Fitting an antibody Fv to a bacterial DUF6883 protein

A tyrosine on a loop, next to a leucine, is the landmark of this site on a bacterial DUF6883 domain-containing protein. Nearby strands present a patch of valines, with charged side chains around it.

Target sequence: MGFLVPRSKLTEYLLNPRHPEGGSKARFFLSRGFPVDAPEVLEAALLAHAQAAQEVQRRPGLYGDGEVLVLRGPLVCPTGPVLLQSVWYRGEGEDTFRLVTAYPWREK

Starting antibody Fv: VH: QVQLVQSGAEVKKPGSSVKVSCKASGYIDPLRITHWVRQAPGQGLEWMGIILPDLGKIYYNQRFKGRVTITADESTSTAYMELSSLRSEDTAVYYCARQHYFKDEIQYWGQGTLVTVSS VL: DIVMTQTPLSLSVTPGQPASISCRSSQSLVNSDGDLLLHWYLQKPGQSPQLLIYKASNRYSGVPDRFSGSGSGTDFTLKISRVEAEDVGVYYCMQTVRNPPTFGQGTKLEIK

Predicted structure:
Amino acid sequence: MGFLVPRSKLTEYLLNPRHPEGGSKARFFLSRGFPVDAPEVLEAALLAHAQAAQEVQRRPGLYGDGEVLVLRGPLVCPTGPVLLQSVWYRGEGEDTFRLVTAYPWREK
Amino acid sequence: QVQLVQSGAEVKKPGSSVKVSCKASGYIDPLRITHWVRQAPGQGLEWMGIILPDLGKIYYNQRFKGRVTITADESTSTAYMELSSLRSEDTAVYYCARQHYFKDEIQYWGQGTLVTVSS
Amino acid sequence: DIVMTQTPLSLSVTPGQPASISCRSSQSLVNSDGDLLLHWYLQKPGQSPQLLIYKASNRYSGVPDRFSGSGSGTDFTLKISRVEAEDVGVYYCMQTVRNPPTFGQGTKLEIK
Repeated sequence: MGFLVPRSKLTEYLLNPRHPEGGSKARFFLSRGFPVDAPEVLEAALLAHAQAAQEVQRRPGLYGDGEVLVLRGPLVCPTGPVLLQSVWYRGEGEDTFRLVTAYPWREK
Repeated sequence: QVQLVQSGAEVKKPGSSVKVSCKASGYIDPLRITHWVRQAPGQGLEWMGIILPDLGKIYYNQRFKGRVTITADESTSTAYMELSSLRSEDTAVYYCARQHYFKDEIQYWGQGTLVTVSS
Repeated sequence: DIVMTQTPLSLSVTPGQPASISCRSSQSLVNSDGDLLLHWYLQKPGQSPQLLIYKASNRYSGVPDRFSGSGSGTDFTLKISRVEAEDVGVYYCMQTVRNPPTFGQGTKLEIK
């Protein structure tokens, strides 16, 4: 099962603390030691997370178009592991899941 | 709290175009799916289209037959709807609305933008 | 397109009395997971629509428990056990199982 993290997702969203919707997520990743100037570090950690994480939910995309996958598992950060939930999408006829978003998972 | 703030009311002449903006702020992710829905005076809700910017996917209601263009600017968390070749029948309140990526329902609506088309 | 037909198109209710609104679809609203992708919205006078019920029967956060939804396949019902003045507005059903998503015509609820 293949996973892809678009570079713009890293630089414009997950590592951009000024993003109007995702700024608090970016502050989380930065606080865990992921460098802004080397987004490939977060990319590698997210790909490793995706390969090892547990599937929480799998469902059809909008109007049956493709497939949405929700994963939960450790993200190995420079400061140590944290529990992460991530959302991925694979289009109709595609082999690869692309990252939609990711955020820390809080145990209840 | 999620807030969807739309651009202000507009008065347009037939044959012109209008572009309505919808800026999202607040903390609820992944509410990144944007719908556009309109409502003519005294009428029901009419779905115009949807954009999923993370995936580069856009779906249009064929009733508008290429008159509607939906775009998004990720850096400002703003979606746009442009309706061209305006007619008096296009007089309506235009809503943007946000949906969580792995939900099936619209959850939040903008305040609406009145567009009046008069000769 | 899936046609959504609401009945009645308007109703006038004495406060404290129940109300029932029907929504019928031209095709099944069951998705591949077995979920019923029919949702109910209320548009109060001068306001944007707001979500009441999702996936036929689930109340959205903050919605009073006097609102309930039910149905299967193509026939759905929204019930208000005791109508209050704040329930005035137009109620819409919406399907999201097929592109394009479609709304019912709306049901205007008024207080007598």

Nothing here is measured in a laboratory: every structure and every effect is a computed prediction. Residues are numbered sequentially along each chain, without an antibody numbering scheme, and binder residues are marked VH or VL. Each variant is compared with the parent sequence, the best design so far, and its mutations are kept only if it ranks higher.

The first variant is VH p.Asp104Trp in CDR-H3, where the aspartate forms a salt bridge with target Arg59. The mutation may leave the binder as potent as the parent sequence, by prediction. Tryptophan lies along target Arg59, Pro60, Gly61 and Leu62, so added packing perhaps offsets the lost charge pair.

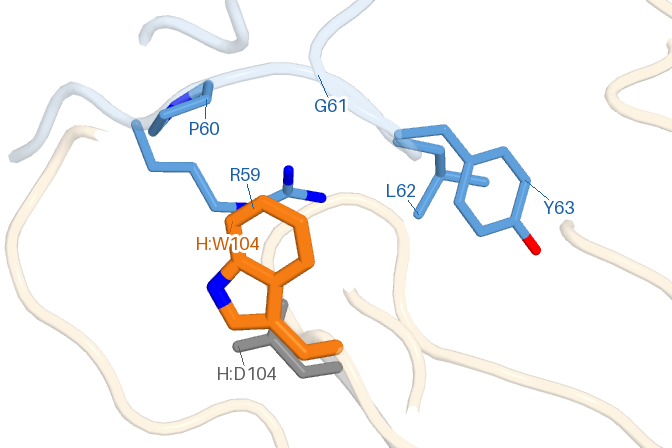
VH p.Asp104Trp beside target Arg59 through Tyr63, with the old side chain gray, the new one orange and target residues blue. Throughout, dashed lines are the polar contacts of just the one model drawn; the text goes by what most predictions agree on, which may be fewer bonds.

In CDR-H2, VH p.Lys57Arg replaces a lysine that pairs with target Asp65 and rests on target Tyr89. The variant behaves in the model as an equivalent binder. Arginine bridges target Asp65 and Glu94 but leaves the tyrosine, apparently an even exchange.

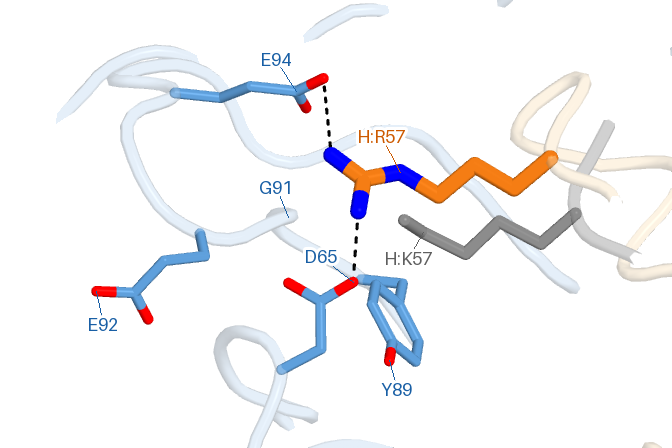
VH p.Lys57Arg with target Asp65, Tyr89 and Glu94.

VH p.Tyr101Leu alters a CDR-H3 tyrosine lying against target Val100. The predicted binding verdict is favorable, and this variant becomes the parent sequence. Leucine keeps that contact and reaches target Val68, as does the neighboring VH Phe102. A smaller aliphatic side chain probably fits these nonpolar strand residues better than a rigid ring bearing a hydroxyl.

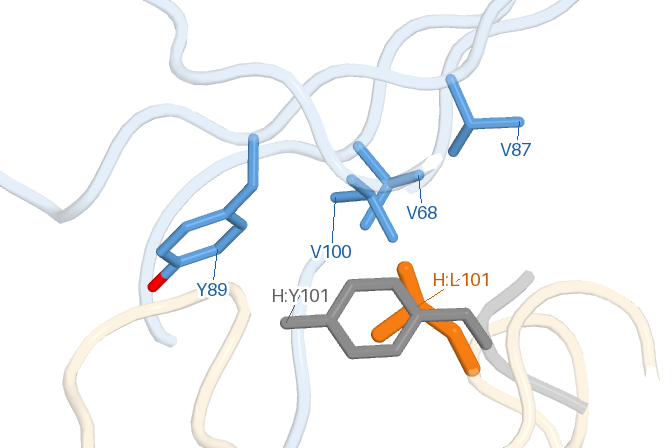
VH p.Tyr101Leu with target Val68, Val87, Tyr89 and Val100.

VH p.Tyr27Glu + p.Asp104Gln changes a CDR-H1 tyrosine without a stable partner and the aspartate paired with target Arg59. The binder is expected to hold the target about as tightly. Glutamate hydrogen bonds to target Ser24, while glutamine makes no lasting contact. The salt bridge seems dispensable here, although the new bond may compensate.

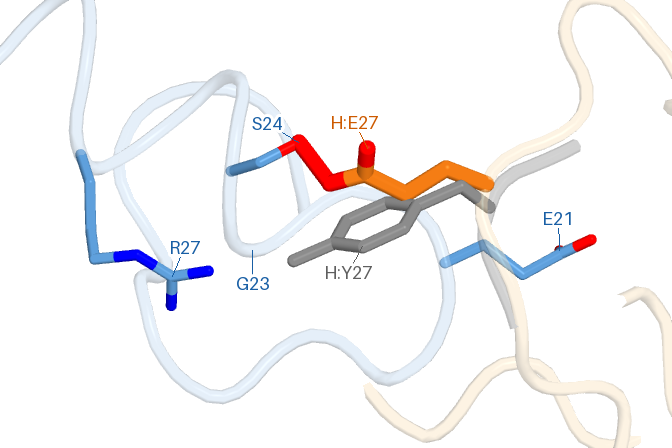
VH p.Tyr27Glu with target Glu21, Gly23, Ser24 and Arg27.

VH p.Asp29Ser + p.Lys103Val replaces a CDR-H1 aspartate paired with target Lys25 and a CDR-H3 lysine that grazes target Arg59. Predicted potency stays level with the parent sequence. Serine finds no partner, valine only skims target Arg59 and Leu62, and VH framework contacts with target His19 and Pro20 lapse. These interactions may contribute little.

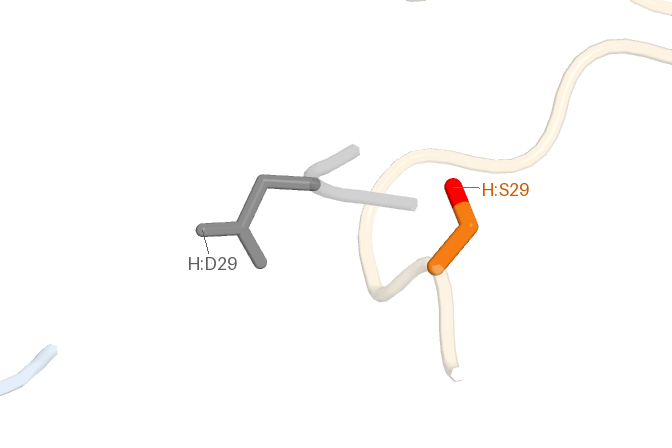
VH p.Asp29Ser, with the old binder laid onto the new pose and no target residue close enough to draw.

In CDR-L3, VL p.Asn99Ile changes a residue resting against the landmark, target Tyr63. The modelled variant behaves much like its parent. Isoleucine meets the same ring, suggesting that extra hydrophobicity adds little here.

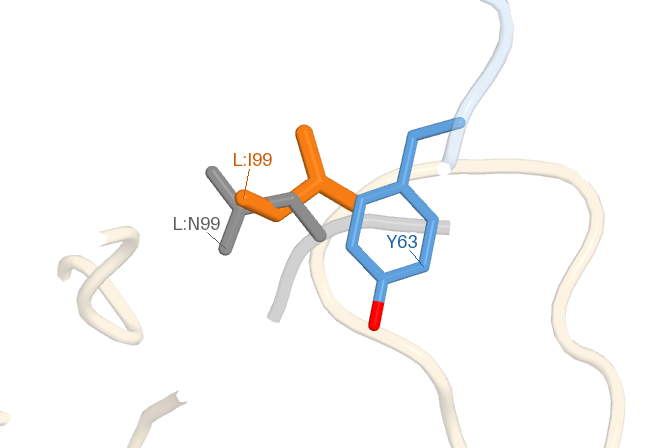
VL p.Asn99Ile with target Tyr63.

Next door, VL p.Arg98Ser shortens an arginine that only brushes target Tyr63. The computed verdict is neutral. Serine remains just as marginal, so the long, charged side chain appears unnecessary.

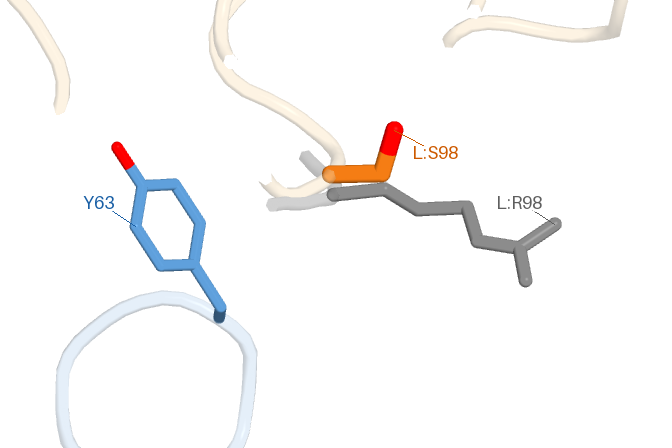
VL p.Arg98Ser with target Tyr63.

VH p.Arg32Leu + p.Asp104Leu removes two charges. The CDR-H1 arginine lies on target Tyr13 near the like charge of target Lys9, and the aspartate pairs with target Arg59. The binder is predicted to hold the target less tightly. VH Leu32 has no stable contact, VH Leu104 scarcely reaches the target, and the bridge from VH Asp29 to target Lys25 disappears. The leucines probably bury too little surface to repay these losses, though neither can be blamed alone.

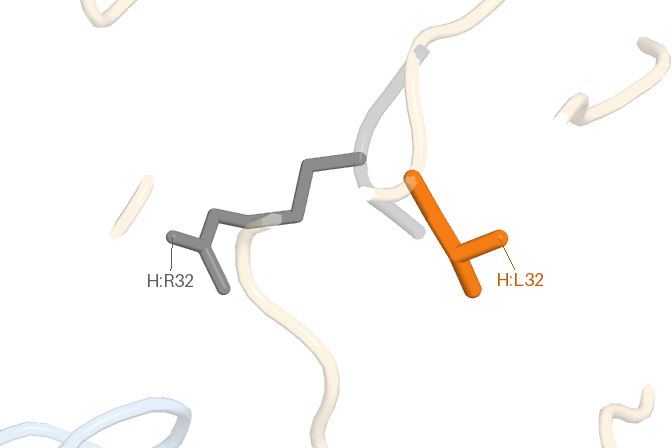
VH p.Arg32Leu, with the old binder superimposed on the new pose and no target residue near enough to draw.

VL p.Pro101Val changes another CDR-L3 residue bordering target Tyr63. The prediction suggests an equally potent binder. Valine preserves the contact, so a small nonpolar side chain seems sufficient.

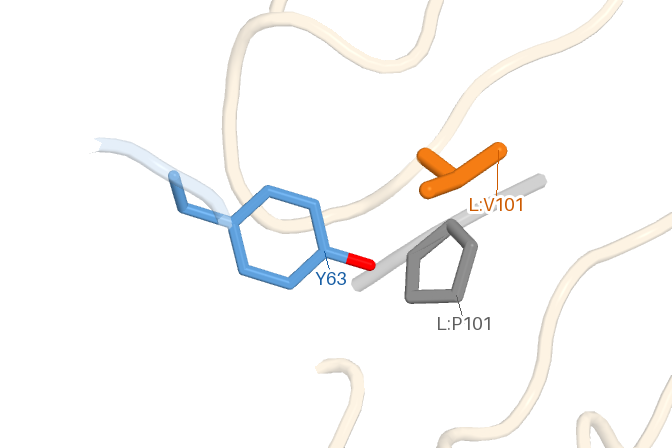
VL p.Pro101Val with target Tyr63.

VH p.Tyr27Asp returns to the unengaged CDR-H1 tyrosine. This variant behaves as an equivalent binder in the model. Aspartate also lacks a steady partner, and added packing elsewhere, including VH Ile50 against target Leu62, brings no evident benefit.

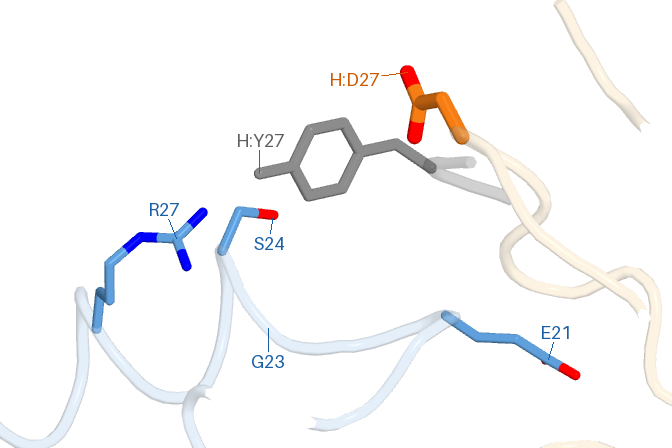
VH p.Tyr27Asp with target Glu21, Gly23, Ser24 and Arg27.

VH p.Asp29Phe puts a ring in place of the carboxylate paired with target Lys25. The predicted binding verdict is neutral. Phenylalanine settles on nothing, while VH Leu31 gains contact with target Val100. Again, this salt bridge appears expendable.

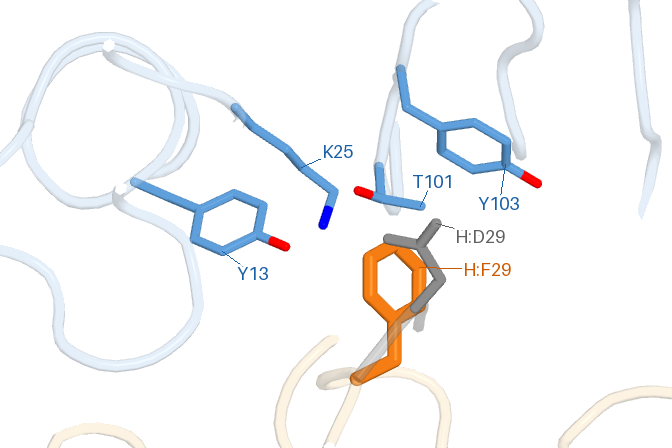
VH p.Asp29Phe with target Tyr13, Lys25, Thr101 and Tyr103.

VH p.Arg32Val replaces the arginine beside target Tyr13 and Lys9. Modelled binding is probably just as tight. Valine is disengaged and salt bridges to target Lys25 and Glu21 are lost, but VH Pro30, Leu31 and Leu55 gain packing that may compensate. The arginine itself is therefore unlikely to be essential.

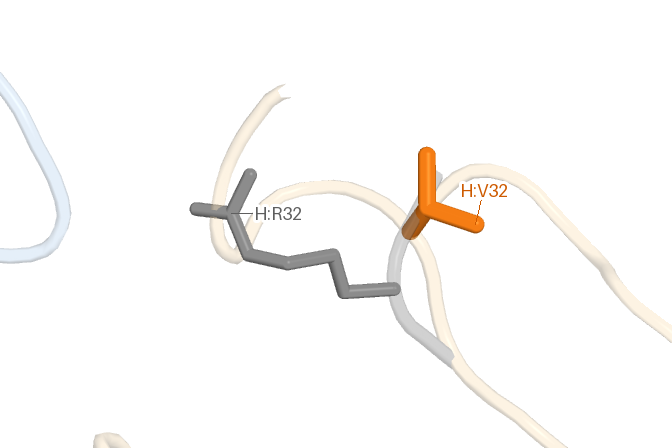
VH p.Arg32Val, with the old binder overlaid on the new pose and no target residue within drawing range.

VL p.Asn99Arg introduces a charge where asparagine meets target Tyr63. The mutation is expected to leave potency unchanged. Arginine lies against the ring as asparagine and isoleucine do, implying a permissive position.

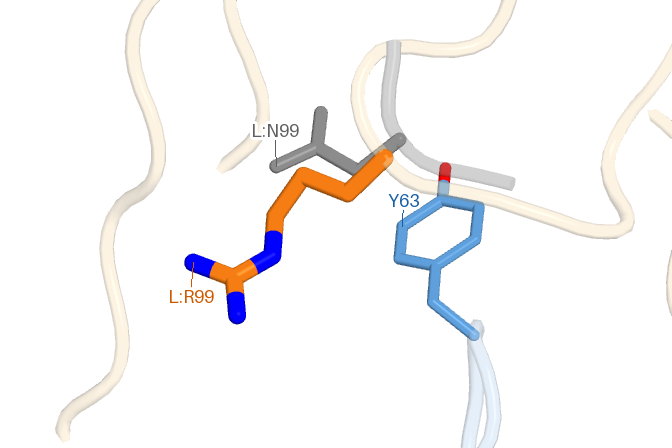
VL p.Asn99Arg with target Tyr63.

VH p.Tyr59Asn shrinks a CDR-H2 tyrosine that touches target Tyr63 and hydrogen bonds to target Asp65. The computed variant behaves like the parent sequence. Asparagine keeps neither interaction, but new packing elsewhere, such as VH Leu52 against target Tyr89, may balance the loss.

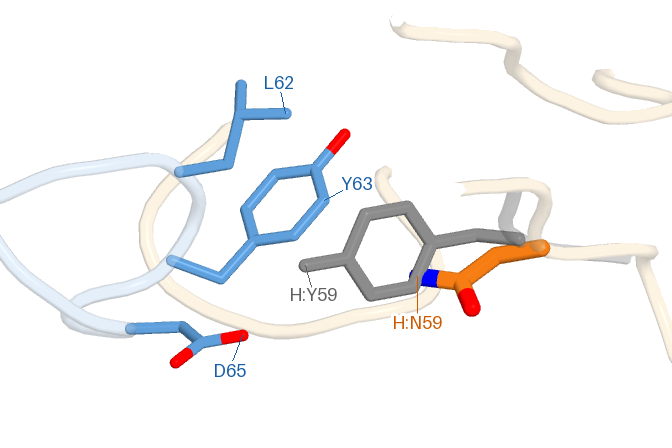
VH p.Tyr59Asn with target Leu62, Tyr63 and Asp65.

Within CDR-H3, VH p.Gln99Tyr + p.Asp104Thr changes a glutamine in glancing contact with target Leu62 and the aspartate paired with target Arg59. The predicted verdict is strongly unfavorable. The complex cannot be placed reliably, so contacts offer no explanation. Because VH position 104 tolerates some other residues, crowding by the tyrosine is plausible, but neither mutation is tested alone.

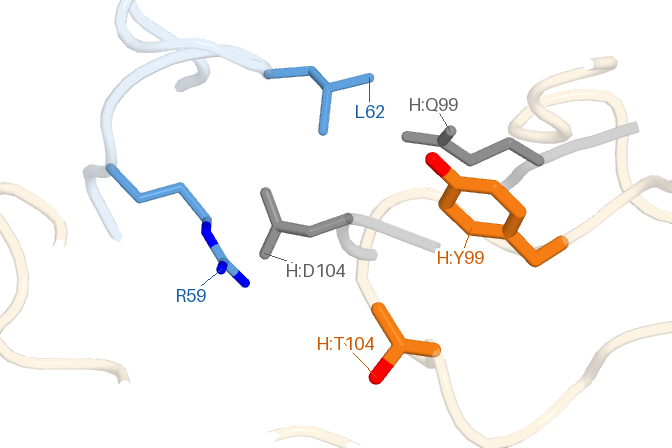
VH p.Gln99Tyr + p.Asp104Thr with target Arg59 and Leu62.

VH p.Asp29Leu + p.Leu101Val alters the partner of target Lys25 and the leucine spanning target Val68 and Val100. The binder is expected to hold on just as tightly. VH Leu29 reaches target Tyr103, while VH Val101 meets target Tyr89 and Val100 and makes a backbone hydrogen bond to target Arg59. The patch seems to accept another aliphatic residue, at least in this combination.

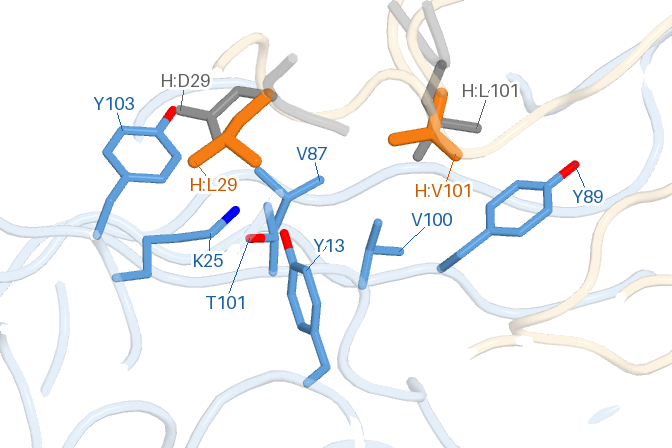
VH p.Asp29Leu + p.Leu101Val with target Lys25, Tyr89, Val100 and Tyr103.

VH p.Phe102Leu replaces a CDR-H3 residue that covers target Arg59, Val68, Val70 and Val87 and makes a backbone hydrogen bond to that arginine. The mutation is predicted to render the binder more potent, and it joins the parent sequence. Leucine retains the backbone bond and the packing against target Val70 and Val87. No added contact explains the gain, though leucine may sit among the valines with less strain.

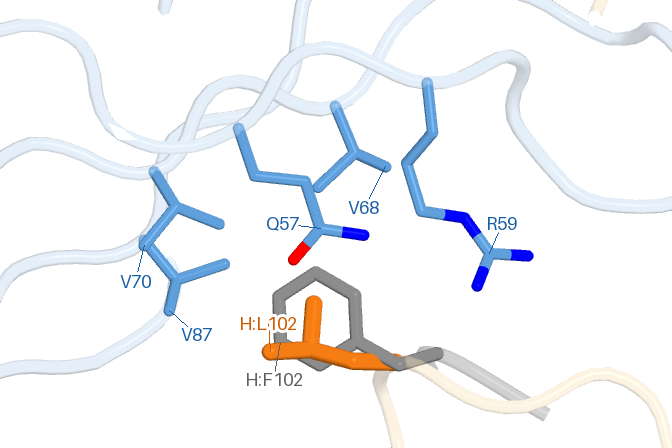
VH p.Phe102Leu with target Arg59, Val68, Val70 and Val87.

VH p.Asp54Ala + VL p.Asp33Asn neutralizes two aspartates. The first, in CDR-H2, pairs with target Lys9 and touches target Val100; the second, in CDR-L1, rests on target Pro60. The variant behaves as an improved binder in the model, and both mutations are kept. Alanine makes a backbone hydrogen bond to target Lys9, asparagine adds a hydrogen bond to the backbone of target Arg58, and VH Leu31 settles against target Val87 and Val100. An amide can donate a hydrogen bond where a carboxylate cannot, which may help, but the credit belongs to the pair.

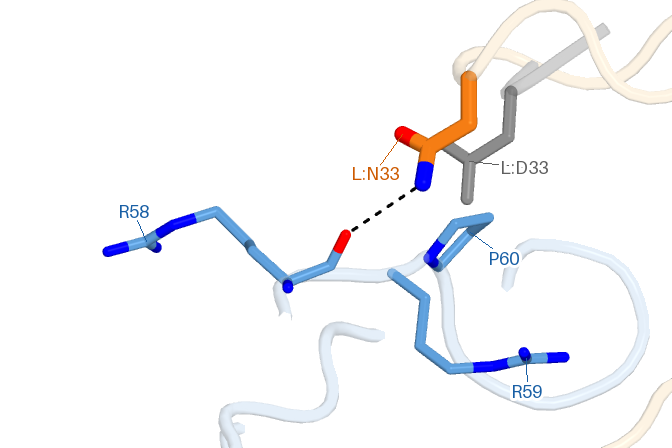
VL p.Asp33Asn with target Arg58, Arg59 and Pro60.

The best design carries VH p.Asp54Ala + p.Tyr101Leu + p.Phe102Leu together with VL p.Asp33Asn. Its predicted binding is far better than that of the starting Fv, and its interface is modelled with confidence.

Final sequence: VH: QVQLVQSGAEVKKPGSSVKVSCKASGYIDPLRITHWVRQAPGQGLEWMGIILPALGKIYYNQRFKGRVTITADESTSTAYMELSSLRSEDTAVYYCARQHLLKDEIQYWGQGTLVTVSS VL: DIVMTQTPLSLSVTPGQPASISCRSSQSLVNSNGDLLLHWYLQKPGQSPQLLIYKASNRYSGVPDRFSGSGSGTDFTLKISRVEAEDVGVYYCMQTVRNPPTFGQGTKLEIK

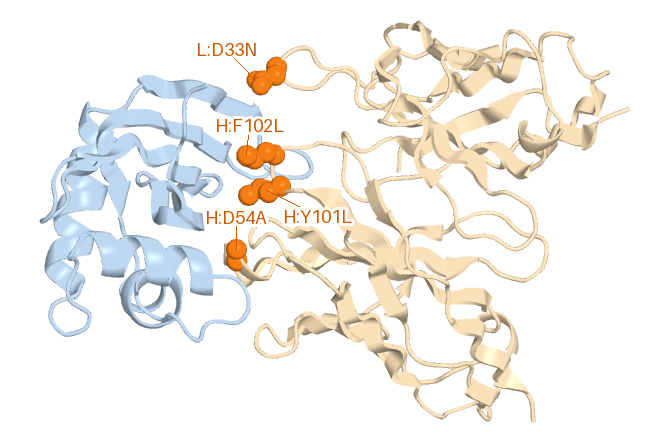
The final complex, with the target pale blue, the binder pale orange and side chains that differ from the start as orange spheres.

Against this target, the predictions favor aliphatic over aromatic side chains at VH 101 and 102, where leucines cover target Val68, Val70 and Val87. VH Leu31 and Leu55 extend that nonpolar surface, while CDR-H3 holds target Arg59 through backbone hydrogen bonds and VH Asp104. Neutral residues at VH 54 and VL 33, alanine and asparagine respectively, are favored together.

Target Tyr63 is surrounded by VH Trp47, Ile50 and Tyr59 and VL Asn99 and Pro101, yet the substitutions tried around it change predicted binding little, as do most of those in CDR-H1. The combinations to avoid, by these predictions, are leucines at both VH 32 and 104 and, above all, tyrosine at VH 99 with threonine at VH 104.